Side-chain changes in a minibinder against a Lactococcus TetR protein

The target was the transcriptional regulator TetR C-terminal Firmicutes type domain-containing protein from Lactococcus.

Target sequence: MGLGTRENIINSFFRLALQEPNKQHFTLSEIAREANVSRQAIYKKHYKNTEEILEDIRNKMNLEIFKRLDSAVMKEEESPFTFFAKEILPIVYKYRIWFRVLTTTSMDSYYGRIVETRLSTYFLPFLDENDSRKKMHVSEDFKVRIISKNIISIVTAWLNQDFPEPPEAFSKTFLELLTASSNDLLKDEHRL

Starting binder sequence: MAESMSSLSREERKAVFSLAFFISMDDVDVVRDLIKNKRYREFYEYLYGIYQRYLRDHGDDDD

Computed backbone of the complex, before any changes:
Amino acid sequence: MGLGTRENIINSFFRLALQEPNKQHFTLSEIAREANVSRQAIYKKHYKNTEEILEDIRNKMNLEIFKRLDSAVMKEEESPFTFFAKEILPIVYKYRIWFRVLTTTSMDSYYGRIVETRLSTYFLPFLDENDSRKKMHVSEDFKVRIISKNIISIVTAWLNQDFPEPPEAFSKTFLELLTASSNDLLKDEHRL
Amino acid sequence: MAESMSSLSREERKAVFSLAFFISMDDVDVVRDLIKNKRYREFYEYLYGIYQRYLRDHGDDDD
């Protein structure tokens, strides 16, 4: 087994959420029953409520991303998208069951806005405001929101498959999909 | 007044990059408003404040 008690509680919560995708709230009693532990053990030693479980999961993943980004060095000519695929997709894949819960159930109704805001913040420093060669007449906020929504859509489609490719294999496809137009996808055309 | 992202130093812009993943549910509206209005100095300071609050709430425990 090797899993700690907290991991068992978290995994039990995931199972319940996936079994009842439209249910927005679960009680500690329901989770305890699924985890085969007492509610009192959860409450006294681990989590006071279900919201603390969600916060713990989010904090674990986000701290791992932060530590990776803090230690990783982006090469000067490296695209922020290439860097994202290299450094962040492996962490997202590691937590893919949690990601599936967040994107296919009603358990965390604000998750999409949180992720979109994080990605918008992540990409904002890389916008080139002074390049007029292909300037689009939309705001910086609009640009980073579109970039973020595209990434969320691609990652969601990837991870909601029964057997998602490992991130090392998917990274090339991820980057290609970011540059593909809707017409490219409809007609199987390659970027020009 | 509107600001430019270039008003932040290279190190501050790099920190924005890393600190992004501490944004929680309670921060979303504030962060999006700051970005929309190009208040980038306040945006950076807000992100750093999120991180400092996280450290106070969780920083005494090892990961």

All structures and shifts in binding described here came from computation, not experiment.

The first variant carried V28->P in the binder's third helix, where valine had rested against target I114 and T117. The modelled interaction became much weaker, and no reliable bound structure emerged. Proline lacks the backbone hydrogen that a helix uses for bonding, so it probably distorted this segment.

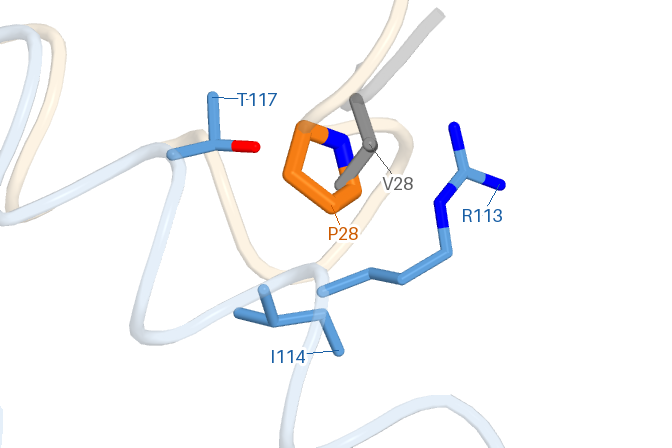
V28->P overlaid on the parent's pose near target R113, I114 and T117, with the old side chain gray, the new one orange and target residues blue. Dashes in these pictures mark polar contacts in a single prediction; a bond that most other predictions lack is treated as absent in the text.

In the same helix, M25->I was paired with V31->S. The methionine had touched target Y110 and I114, and the valine target T117. The calculation strongly disfavored the pair and left the binder's placement uncertain. Isoleucine has less reach than methionine, and serine is smaller and more polar than valine, so either could have cost nonpolar packing.

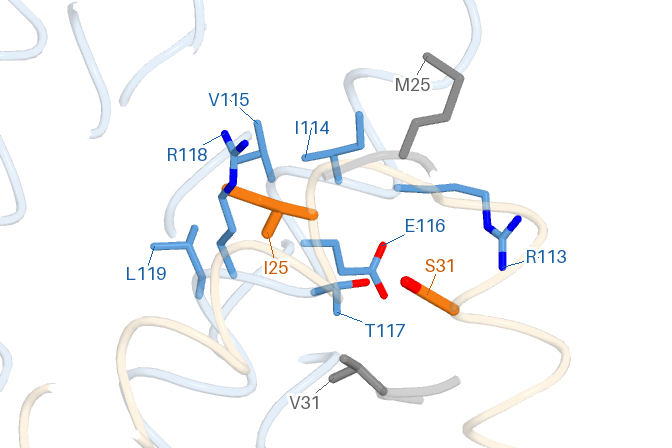
M25->I and V31->S superimposed on the parent's pose, beside target R113 through L119.

F17->Y and L47->F enlarged side chains in the second and fourth helices. Binder F17 had nestled among target L69, M74, F83, Y122 and F126, while L47 met target T121. This variant was far weaker in the model, with no dependable pose. A hydroxyl in oily surroundings or crowding near T121 might have been responsible.

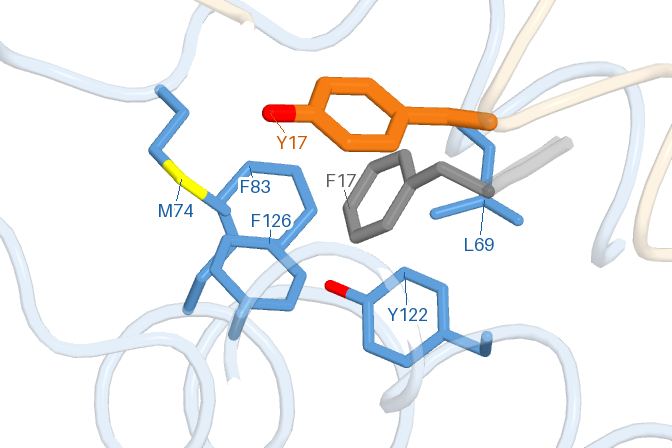
F17->Y among target L69, M74, F83, Y122 and F126.

Next came R32->I with I35->W, both in the third helix. R32 had formed a salt bridge with target E116 while lying near the like-charged target R145, and I35 had contacted target L124 and D141. The combination was heavily disfavored, and its contacts could not be assigned. Losing the salt bridge or fitting in a bulky indole may have outweighed any relief from repulsion.

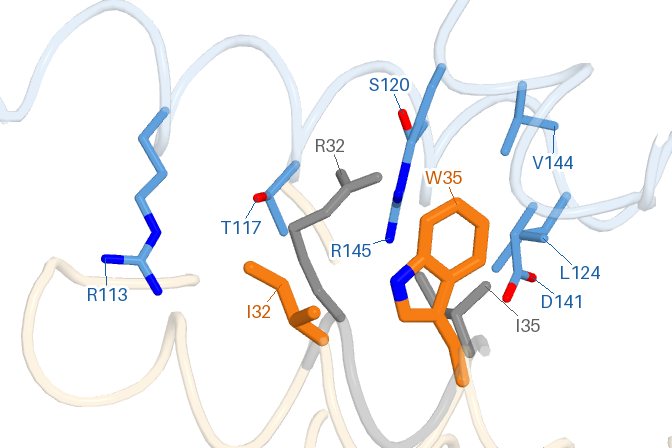
R32->I and I35->W with target S120, L124, D141 and R145.

Another variant joined V28->P to R32->Q, replacing the valine on target I114 and T117 and the arginine paired with target E116. The predicted interaction weakened sharply, without a settled binding arrangement. Proline alone had already done similar damage, so this said little about glutamine.

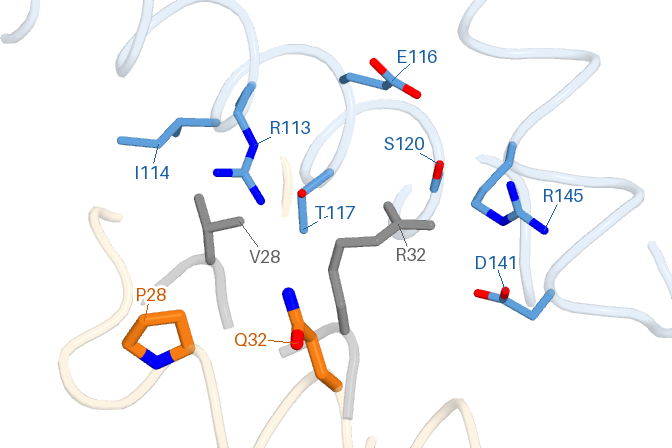
V28->P and R32->Q near target I114, E116, T117 and R145.

F21->L changed a second-helix ring that lay against target I65, L69, R118 and Y122. The calculation disfavored it and offered no trustworthy pose. Leucine is also hydrophobic, which suggested that this site needed the size or flat shape of phenylalanine as well.

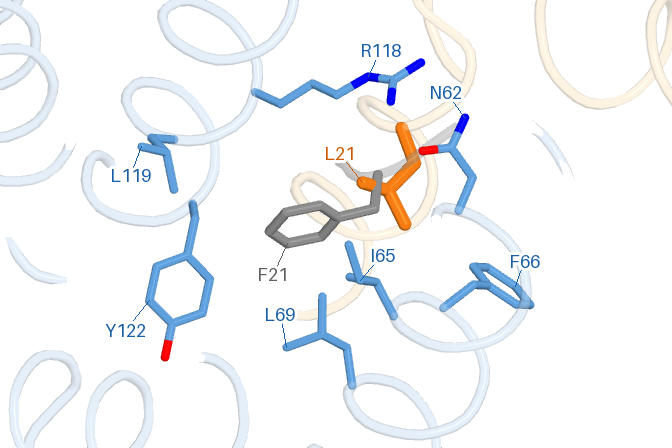
F21->L beside target I65, L69, R118 and Y122.

K38->A and D63->M both fell outside the binder's helices. K38 had only grazed target E140, and the terminal D63 had no consistent partner. The modelled interaction was much weaker, and the binder could not be placed reliably. Each mutation removed a charge, but the sparse original contacts did not explain so large an effect.

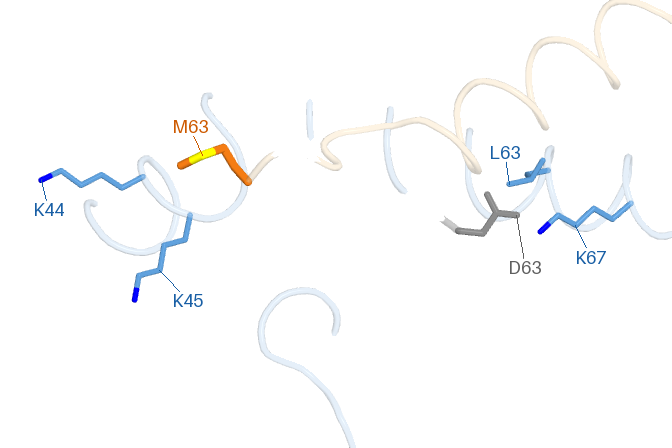
D63->M mapped onto the parent's pose, with target K44, K45, L63 and K67.

V16->M lengthened a second-helix side chain that had touched target T121 and P125. The modelled interaction got stronger, and this variant became the parent sequence. M16 kept only the P125 contact. Elsewhere, binder S4 and R32 gained hydrogen bonds to target E129 and S120, respectively, and binder Y54 reached target L63, while V28 left target T117. Methionine is flexible and suits a helix better than valine, so it may have let the wider interface settle differently.

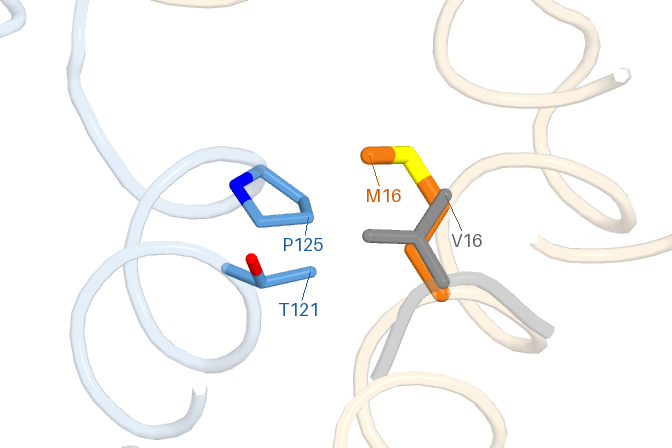
V16->M next to target T121 and P125.

On that background, M25->V shortened the third-helix residue lying on target Y110 and I114. It was strongly disfavored by the calculation. Valine still touched both partners, although binder F21 lost a contact with target I88. Those small differences hardly explained the result, but valine branches close to the backbone, as did the isoleucine tried earlier, and that shape may have fitted poorly here.

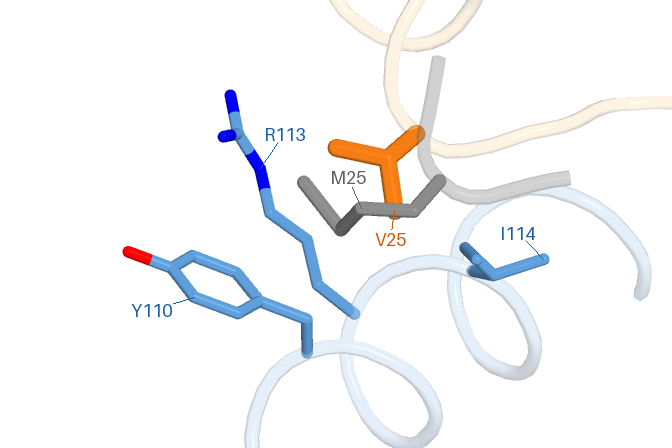
M25->V alongside target Y110, R113 and I114.

S4->G in the first helix came with R13->W in the second. The serine had hydrogen-bonded to target E129, and the arginine had just brushed target P125. Predicted binding got weaker. W13 lay against target L124 and P125, but G4 lost the hydrogen bond, and binder M5, M16 and L47 came away from target L124, P125 and T121, respectively. New contacts from binder M5 to target E129, and from V28 and D29 to target R113, apparently did not compensate. Tryptophan may have displaced useful packing, or glycine may have loosened its helix.

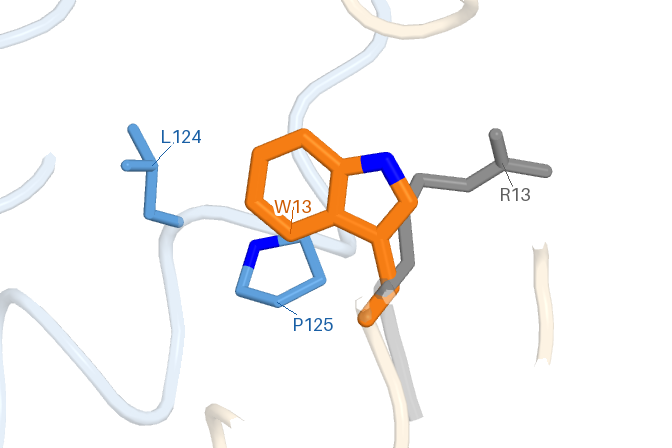
R13->W with target L124 and P125.

R13->I was then combined with V28->Q, altering the arginine at the edge of target P125 and the valine on target I114. The calculation disfavored this variant by a wide margin and gave no clear bound structure. A polar amide might have been a poor neighbor for I114, though the two effects were not separated.

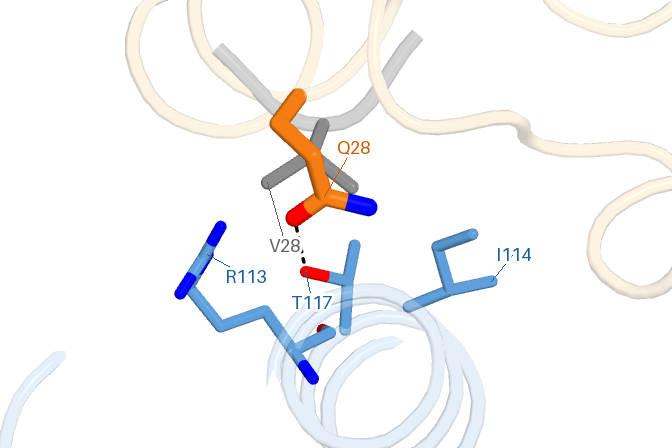
V28->Q near target R113, I114 and T117.

L19->K replaced a second-helix leucine that made only glancing contact with target F66. A much weaker modelled interaction followed, with the pose unresolved. So faint a contact did not account for the loss. The leucine may have supported the binder's own fold in a way that charged lysine could not.

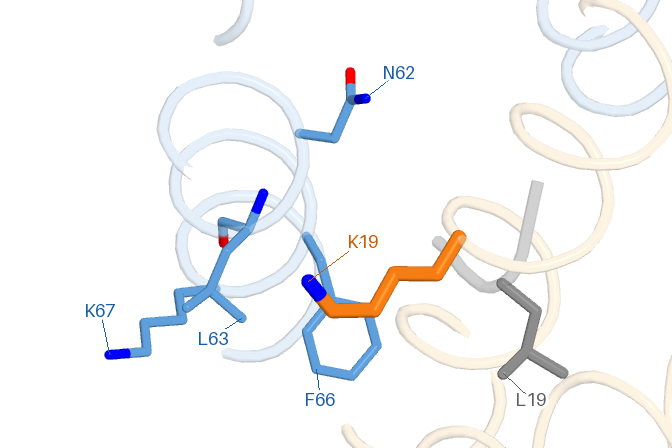
L19->K placed on the parent's pose, near target N62, L63, F66 and K67.

F21->D and V28->Y were tried together. In the parent sequence, F21 sat among target I65, L69, I88, R118 and Y122, and V28 touched target I114. The pair was strongly disfavored, and no credible complex was predicted. Burying a carboxylate in that largely nonpolar patch was probably costly, and tyrosine may also have been too large for its site.

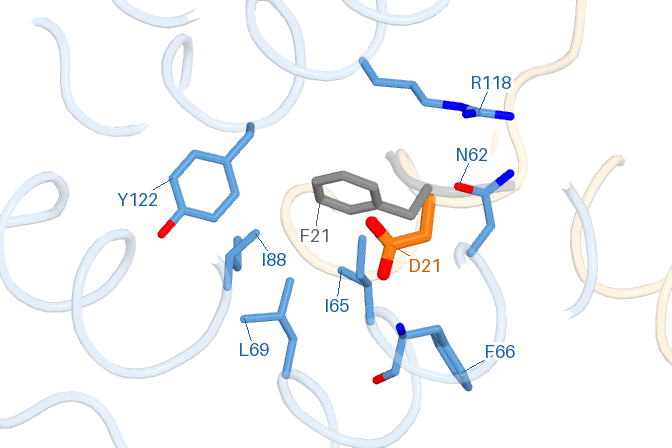
F21->D overlaid on the parent's pose amid target I65, L69, I88, R118 and Y122.

A20->Y accompanied I35->H. The second-helix alanine had fitted against target R118, T121 and Y122, and the isoleucine against target L124 and D141. In the model the interaction became far weaker and its geometry uncertain. There may have been no room for a ring where a methyl group had sat, or the more polar histidine may have packed poorly on L124.

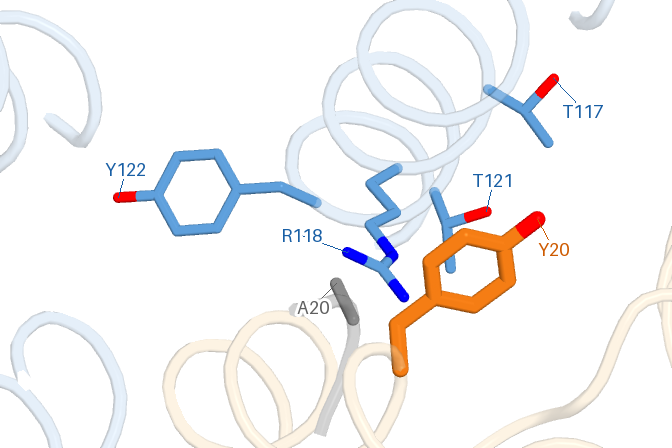
A20->Y beside target T117, R118, T121 and Y122.

F17->G and S24->D changed the second helix and the loop after it. F17 had been contacting target L69, Y122 and F126, while S24 skimmed target I114 and R118. The calculation favored the variant, and both mutations joined M16 in the parent sequence. G17 scarcely reached L69 and Y122, and D24 remained a light contact. Binder R13 gained packing on target P125, V28 met target R113, and D29 formed a salt bridge with that arginine. Binder M16 and F21 lost target P125 and I88, respectively. Removing the ring may have let the binder reseat, or aspartate may have suited the nearby positive charge of R118. Neither mutation was tested alone.

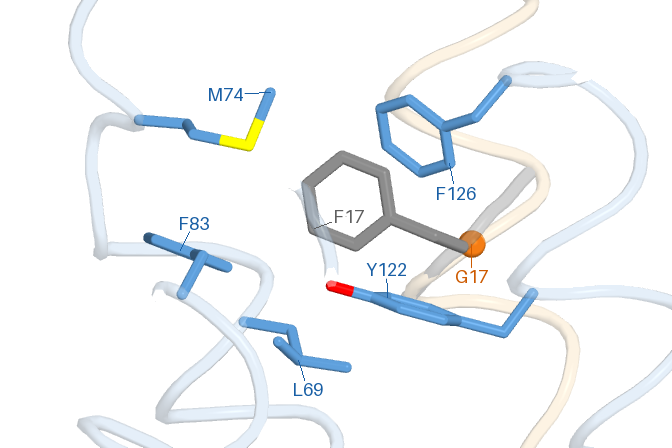
F17->G with target L69, M74, F83, Y122 and F126.

F22->L and F43->L exchanged two rings for smaller hydrophobic side chains. F22, in the second helix, had leaned on target F66, and F43, in the fourth, on target T121 and L124. The modelled interaction grew stronger, and both were kept. L22 held on to F66, whereas L43 only grazed L124. Binder M16, A20 and F21 picked up target P125, Y122 and F66, respectively, while A20 left target R118 and D29 lost its salt bridge. Less bulk at either position may have allowed neighboring residues to fit more closely.

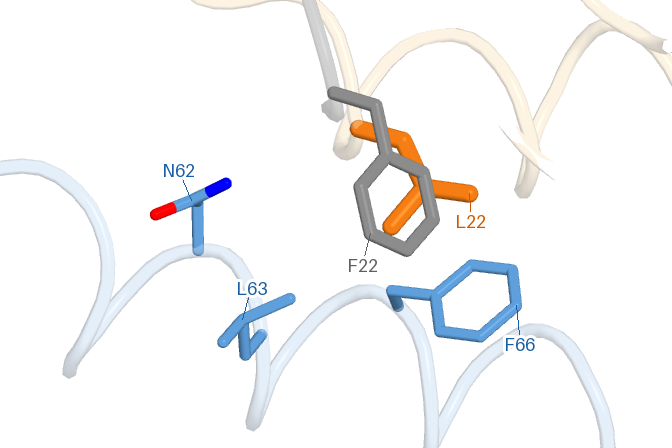
F22->L near target N62, L63 and F66.

This last variant was the best overall, carrying V16->M, F17->G, F22->L, S24->D and F43->L. Its interface was predicted with confidence, and its modelled interaction was far stronger than that of the starting binder.

Final binder sequence: MAESMSSLSREERKAMGSLAFLIDMDDVDVVRDLIKNKRYRELYEYLYGIYQRYLRDHGDDDD

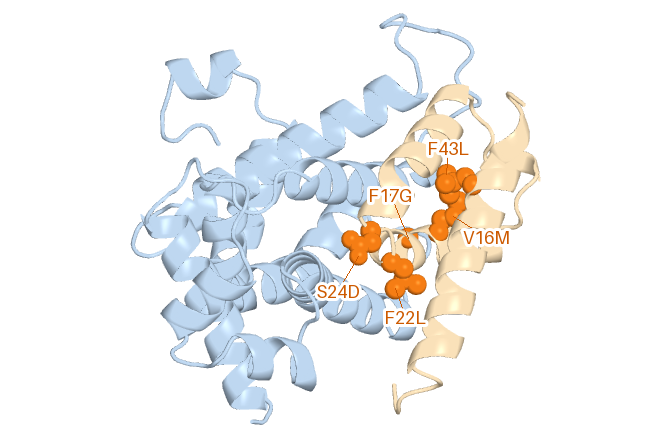
The whole final complex, with the target pale blue, the binder pale orange and side chains that differ from the start as orange spheres.

Taken together, the predictions favored a closely fitted nonpolar face. Binder F21 covered target I65, F66, L69, I88, R118 and Y122, and appeared to need its ring. Beside it, small A20 met target T121 and Y122, I23 made a backbone hydrogen bond to target R118, and L22, Y51 and Y54 gathered around target F66. Methionine was preferred to valine at binder positions 16 and 25, facing target P125 and Y110. Compact hydrophobic V28, V31 and I35 lined target I114, T117 and L124, although most evidence for them came from paired mutations. Polar links completed the final model: binder R10 to target E76, D24 to target N59, R32 to target S120 and D141, and K38 and Y40 to target E140.

The calculations argued against proline at binder position 28, lysine at 19 and a smaller residue at 21. Less directly, they also discouraged large rings at 13, 20, 28 and 35. Bulk alone was no advantage, since the favored design gave up phenylalanines at 17, 22 and 43 while keeping the one at 21.